Q: Which surface does this 63-residue minibinder cover on its target, a polymerase nucleotidyl transferase domain-containing protein from Actinomycetes?

Target: MSGPEQPGRPSPRRIAEVDAFVQRIARWAADRADIVGLLLVGSFARDTAGPDSDVDIVLLTTDEPRYLDGAWAVDLRLGRLVRTRSWGPITELRYATASGLEVEMGIGSPGWAATDPVDPGTHRVVTDGARVLHDPAGMLAELLAACHAEGRRRT

Starting binder: FELTEEELRLIRRAMREERGAKRLLERIAERTGHAFFFKNDIKRLEKGYSPRDVLREVYRIFT

Modelled complex:
Amino acid sequence: MSGPEQPGRPSPRRIAEVDAFVQRIARWAADRADIVGLLLVGSFARDTAGPDSDVDIVLLTTDEPRYLDGAWAVDLRLGRLVRTRSWGPITELRYATASGLEVEMGIGSPGWAATDPVDPGTHRVVTDGARVLHDPAGMLAELLAACHAEGRRRT
Amino acid sequence: FELTEEELRLIRRAMREERGAKRLLERIAERTGHAFFFKNDIKRLEKGYSPRDVLREVYRIFT
Repeated sequence: MSGPEQPGRPSPRRIAEVDAFVQRIARWAADRADIVGLLLVGSFARDTAGPDSDVDIVLLTTDEPRYLDGAWAVDLRLGRLVRTRSWGPITELRYATASGLEVEMGIGSPGWAATDPVDPGTHRVVTDGARVLHDPAGMLAELLAACHAEGRRRT
Repeated sequence: FELTEEELRLIRRAMREERGAKRLLERIAERTGHAFFFKNDIKRLEKGYSPRDVLREVYRIFT
């Protein structure tokens, strides 16, 4: 594998930090009715993370503007907002925590997880590897089942 | 959605020459309206992953 991904695994301390964050954000989301899903994606979901890998989380909410100003991030101790970027239906907020771990929060509406039909980008990220962190109505479970059933041949 | 024959040809060229991959994927994302689909490819290119490896994965999806 060419590229910076190769040099091994995150330290045990980094792994514990990510595990703690994952549990913290799931508990935090459980207190918020507007949050309809949290999905861990990317290399940590695939168990292929390297020492410099970001945590990638998709946060699905009925109230997107609530999450675009950064105030909510203080509760999660996400640190400094580094960049805001748009990727179609997902607004990415990238944070640099005090430890140097970077977290990318993708903010989107529940429609990102629709299954009639499944969005091609959603399908791709789910089939690459995803772990449900919060799913109060079973919406993400249905999405994952739909992505598995459809298989990937061509978009 | 699909890629055009020209886009597929340009992907093969960018794999061979190992240049222009990010700009190419950005153009495709804009044309198709599927920026999220290409997000991780573009970010891997920004982090210095091999253009050949990244584009091979994209090419495989559409062929």

A: It covers strands bearing Trp87 and charged residues, along with a helical patch around Pro120 and Arg124. All structures and binding outcomes here are computed predictions, not measurements.

Q: Does binding go up, down or stay flat with the binder edits lysine 39 to arginine and tyrosine 49 to aspartate?

A: Up, as predicted, making this variant the running best. Arg39 still rests against target Trp87 and adds salt bridges to Asp56 and Glu92, while position 49 loses a faint contact with the target's N-terminus. Arginine's broad charged group probably suits that acidic patch, though neither edit is tested alone.

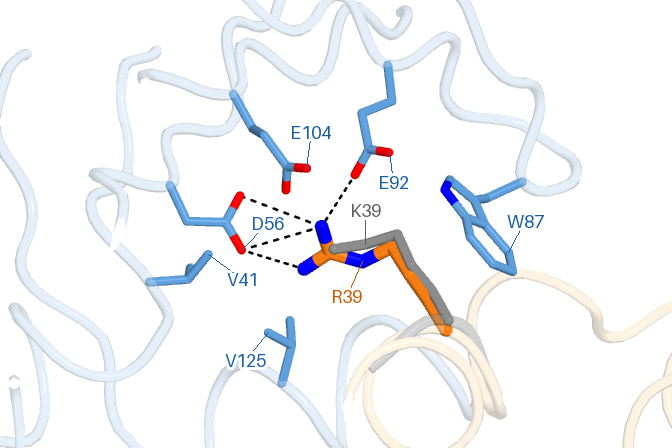
Lysine 39 to arginine near target Asp56, Trp87 and Glu92, with the old side chain gray, the new orange and target residues blue. These views use one predicted model apiece and draw its polar contacts as dashes; a bond that most other predictions lack is treated as absent in the text.

Q: What do phenylalanine 38 to tyrosine and glutamate 46 to proline do?

A: They greatly weaken predicted binding, leaving no reliable pose. Phe38 only grazes target Arg124, whereas Glu46 pairs with target Arg85. Proline removes that charge and may disrupt the binder's third helix.

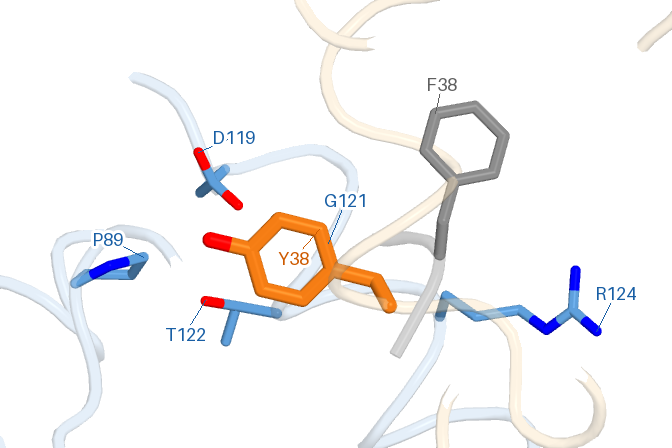
Phenylalanine 38 to tyrosine near target Arg124.

Q: Is binding better or worse after lysine 43 to arginine and glutamate 46 to tyrosine?

A: Much worse, in the prediction. Arg43 adds salt bridges to target Asp54 and Asp56 but loses lysine's packing against Trp87. Tyr46 gives up the bridge to target Arg85, which binder Glu26 picks up. Extra charge pairs apparently don't guarantee improvement.

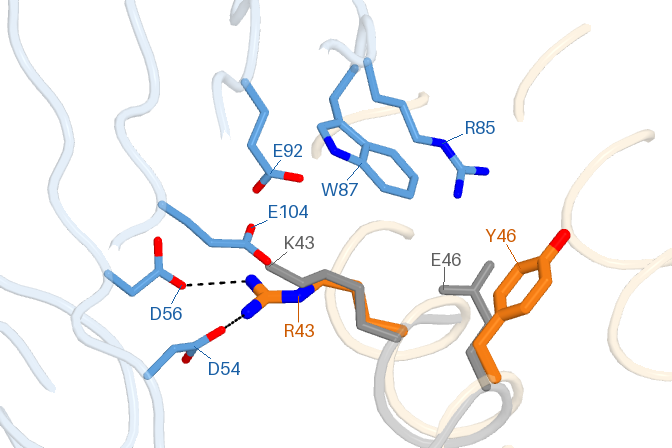
Lysine 43 to arginine and glutamate 46 to tyrosine near target Arg85 and Trp87.

Q: Is binding diminished by phenylalanine 37 to tyrosine and arginine 39 to tyrosine?

A: Yes, predicted binding falls sharply. Tyr37 keeps phenylalanine's contacts, but Tyr39 trades the salt bridges for a hydrogen bond to target Glu104. Losing positive charge beside the acidic patch is a plausible cause.

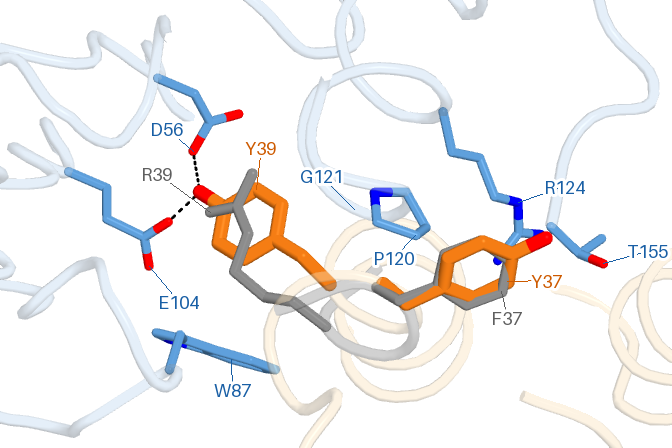
Phenylalanine 37 and arginine 39 to tyrosine near target Glu104 and Pro120.

Q: Do asparagine 40 to histidine and glutamate 46 to leucine leave binding unchanged?

A: No, computed binding drops steeply. Neither residue at 40 holds a steady target contact. Uncharged Leu46 loses the bridge to target Arg85, and binder Glu26 again steps in, seemingly without compensating.

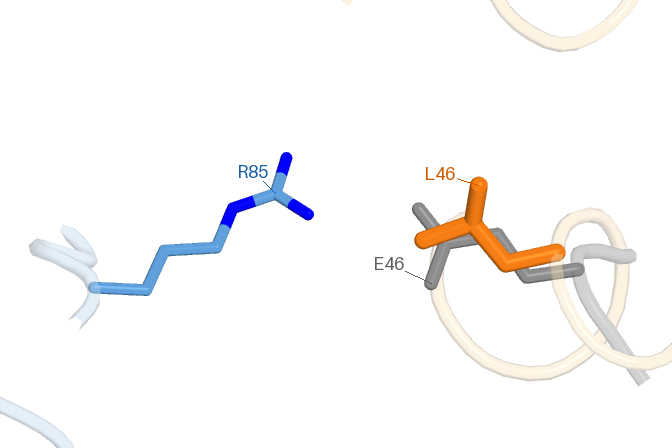
Glutamate 46 to leucine near target Arg85.

Q: Up, down or flat for phenylalanine 1 to leucine with glutamate 5 to arginine?

A: Up, in the prediction, and both edits join Arg39 and Asp49 in the running best. Leu1 touches target Pro120 as phenylalanine does, and position 5 stays off the interface. These contacts don't explain the gain.

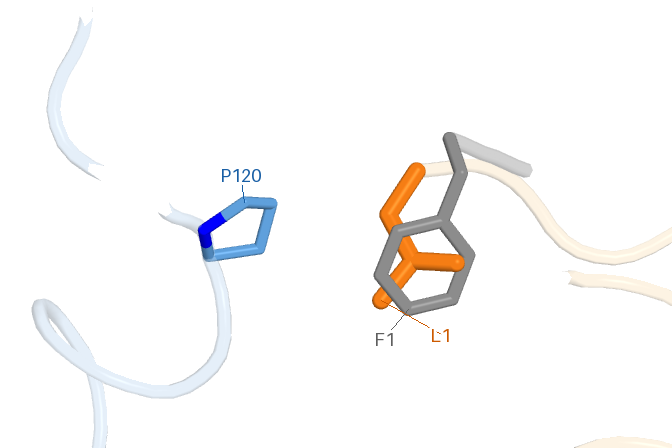
Phenylalanine 1 to leucine near target Pro120.

Q: What happens with phenylalanine 36 to methionine and isoleucine 42 to valine?

A: Modelled binding weakens. Phe36 nestles among target Trp87, Ile90, Trp112, Gly121 and Val125. Met36 packs only against Ile90, though its backbone hydrogen-bonds to that of Trp87. Val42 retains isoleucine's contact with target Trp87, so poorer filling of the hydrophobic pocket at 36 seems the likelier cause.

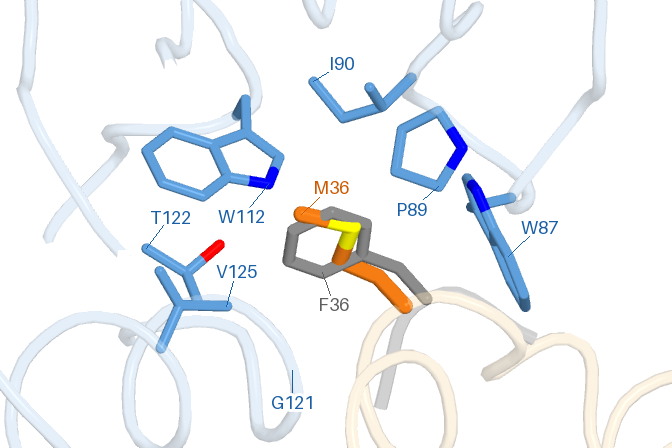
Phenylalanine 36 to methionine near target Trp87, Ile90 and Trp112.

Q: Better or worse after phenylalanine 37 to tryptophan and arginine 39 to tyrosine?

A: Far worse, as modelled. Trp37 preserves the old contacts. In the running best, Arg39 bridges to target Asp56, Glu92 and now Glu104. Tyr39 offers extra packing and hydrogen bonds to Asp56 and Glu104, probably a poor substitute for charge.

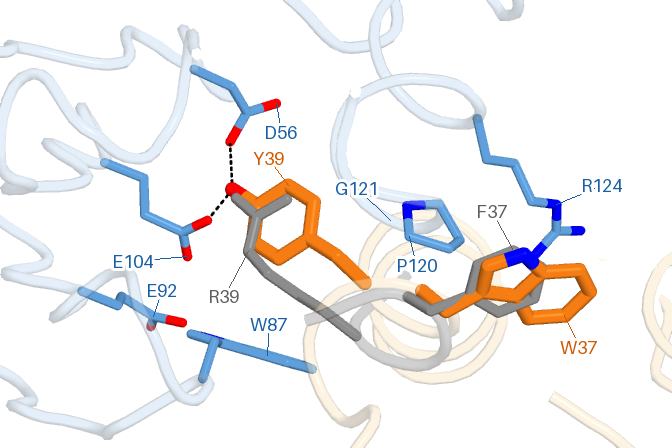
Phenylalanine 37 to tryptophan and arginine 39 to tyrosine near target Asp56 and Pro120.

Q: Do alanine 35 to phenylalanine and isoleucine 42 to asparagine diminish binding?

A: Yes, the predicted loss is large. Both positions still touch target Trp87, and Asn42 adds a hydrogen bond to target Arg85. However, binder Arg39 loses target Glu104, and binder Lys43 leaves Trp87. Polar asparagine may be a poor neighbor for that ring.

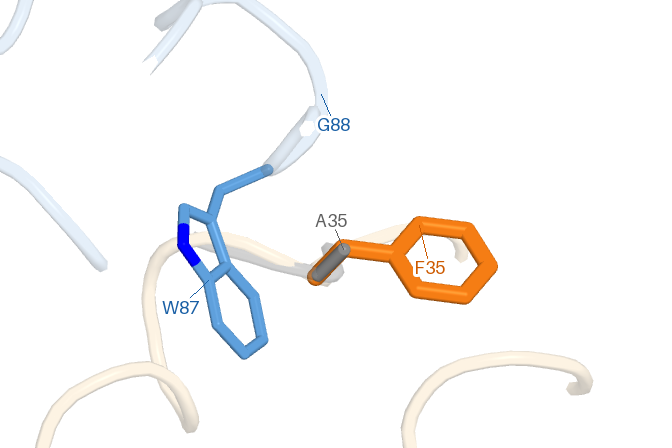
Alanine 35 to phenylalanine near target Trp87 and Gly88.

Q: Is binding unchanged by phenylalanine 37 to glutamine and arginine 39 to phenylalanine?

A: No, predicted binding falls a long way, and the binder shifts. Gln37 keeps target Pro120 but loses Gly121 and Arg124. Phe39 lies against target Trp87 and Val125 but cannot form salt bridges. Either edit could be responsible.

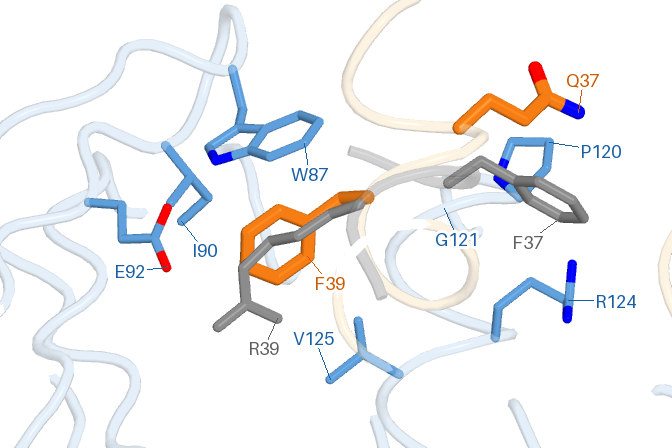
Phenylalanine 37 to glutamine and arginine 39 to phenylalanine near target Trp87 and Pro120.

Q: Up, down or flat for phenylalanine 38 to aspartate with arginine 39 to leucine?

A: Far down, in a prediction too uncertain to show new contacts. Leucine lacks the charge for Arg39's salt bridges. Phe38 hardly meets the target, so aspartate there might instead unsettle the binder's own fold.

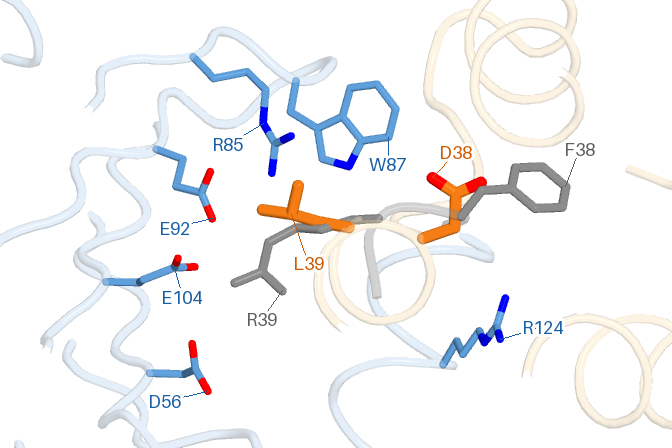
Phenylalanine 38 to aspartate and arginine 39 to leucine near target Glu92 and Arg124.

Q: What do phenylalanine 37 to isoleucine and aspartate 41 to leucine do?

A: They severely weaken computed binding, and no dependable pose emerges. Both original residues engage target Arg124, Phe37 through packing and a backbone hydrogen bond, Asp41 through a salt bridge. Replacing them together may release that helical patch.

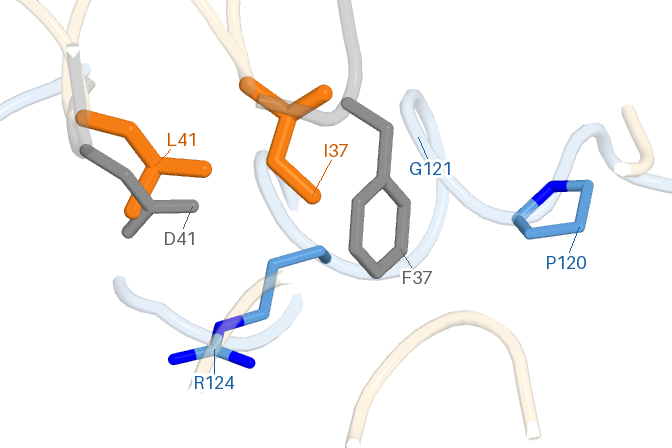
Phenylalanine 37 to isoleucine and aspartate 41 to leucine near target Arg124.

Q: Better or worse after alanine 35 to tryptophan and isoleucine 42 to valine?

A: Neither; expected binding is similar, and the running best stands. Both positions keep touching target Trp87. This tolerance of bulk at 35 and valine at 42 suggests that Asn42 and Met36 drive the losses in their respective variants.

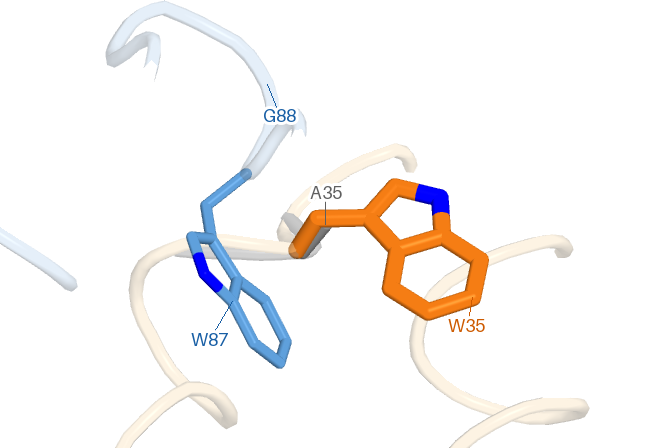
Alanine 35 to tryptophan near target Trp87 and Gly88.

Q: Is binding diminished with phenylalanine 36 to tryptophan and phenylalanine 37 to tyrosine?

A: Yes, greatly, according to the prediction. Trp36 keeps the pocket contacts and also reaches target Val58 and Pro89, while Tyr37 retains phenylalanine's partners. Binder Ile61 loses target Arg124. The larger rings may fit awkwardly, but the contacts don't clearly explain such a drop.

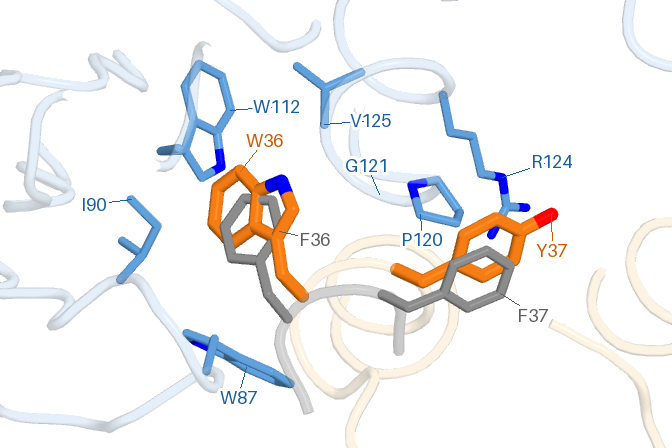
Phenylalanine 36 to tryptophan and phenylalanine 37 to tyrosine near target Trp112 and Arg124.

Q: Do histidine 34 to alanine and phenylalanine 36 to tryptophan leave binding unchanged?

A: No, modelled binding is much weaker. Small Ala34 loses histidine's contact with target Pro120, and Trp36 again reaches further than phenylalanine. Both Trp36 variants fare badly, hinting at a size limit, though neither isolates the edit.

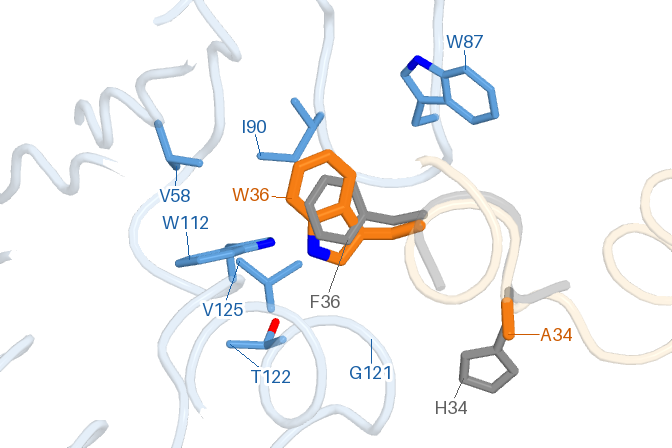
Histidine 34 to alanine and phenylalanine 36 to tryptophan near target Val58 and Ile90.

Q: Up, down or flat for leucine 10 to glutamine with aspartate 49 to alanine?

A: Essentially flat, as computed, so neither edit is kept. That fits two positions with no lasting target contact before or after.

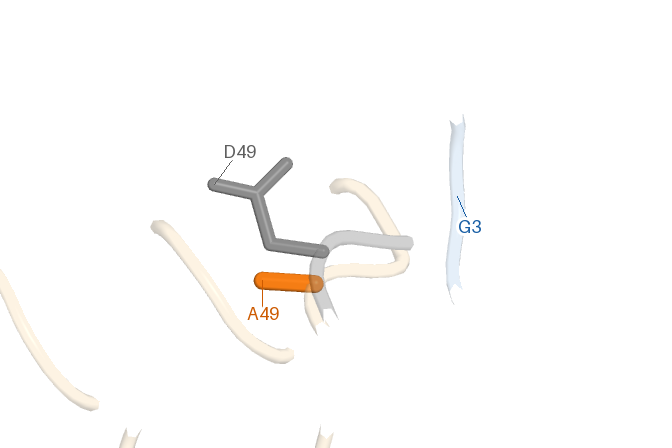
Aspartate 49 to alanine with target Gly3.

Q: What comes of histidine 34 to phenylalanine and glutamate 46 to glutamine?

A: Predicted binding weakens greatly. Phe34 maintains the contact with target Pro120, but Gln46 merely brushes target Arg85. Glutamine has roughly glutamate's shape without its charge, so the missing salt bridge is a likely cause, consistent with every other replacement at 46.

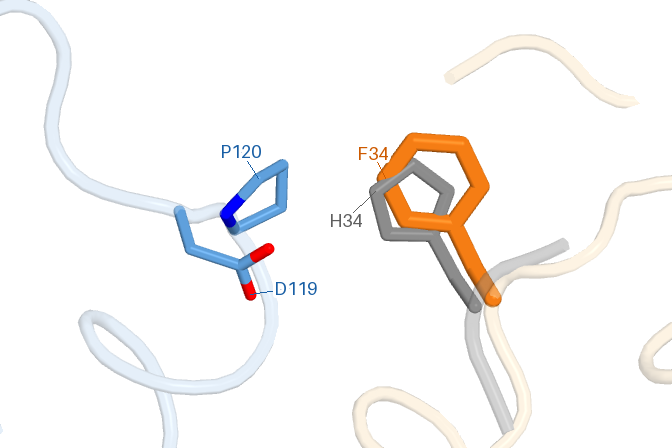
Histidine 34 to phenylalanine near target Asp119 and Pro120.

Q: Better or worse after phenylalanine 37 to valine and lysine 43 to histidine?

A: Much worse, in a prediction that cannot place the binder confidently. Valine lacks the ring that covers target Pro120, Gly121 and Arg124. Histidine, shorter than lysine and mostly neutral, probably cannot sustain the bridges to target Glu92 and Glu104.

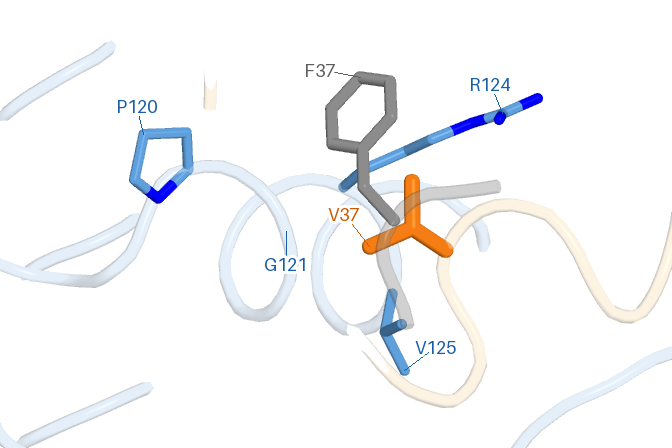
Phenylalanine 37 to valine near target Pro120, Gly121 and Arg124.

Q: Which design is best overall?

A: The one combining phenylalanine 1 to leucine, glutamate 5 to arginine, lysine 39 to arginine and tyrosine 49 to aspartate. It is predicted to bind far better than the start, with a confidently modelled interface.

Final binder: LELTREELRLIRRAMREERGAKRLLERIAERTGHAFFFRNDIKRLEKGDSPRDVLREVYRIFT

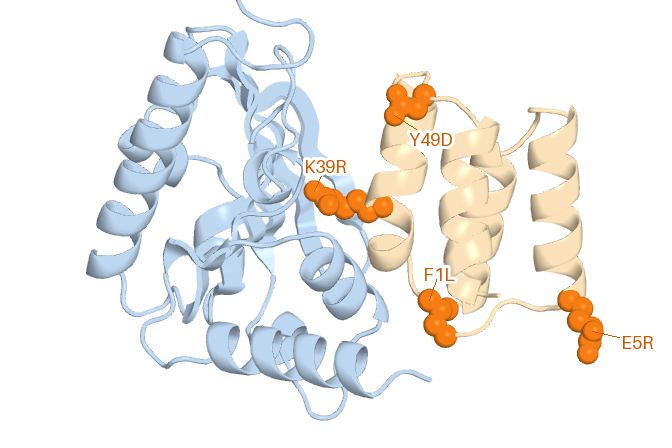
The final complex, with the target pale blue, the binder pale orange and side chains that differ from the start as orange spheres.

Q: What does this target want from a binder?

A: The predictions favor a helix with a hydrophobic center and matching charges around it, although paired edits make each position's role an inference. Binder Phe36 fills the pocket between target Trp87 and Val125, and Phe37 covers target Pro120 and Arg124. Nonpolar residues at 35 and 42 flank target Trp87, with some freedom in size. Binder Leu1, His34 and Ile61 add packing on the helical patch.

For charge, they favor binder Arg39 and Lys43 facing the target's acidic strands, Asp41 opposite target Arg124, and Glu46 opposite target Arg85. They disfavor neutralizing those charges, swapping either phenylalanine for something larger or smaller, and putting a polar residue at 42, even when the replacement makes new contacts.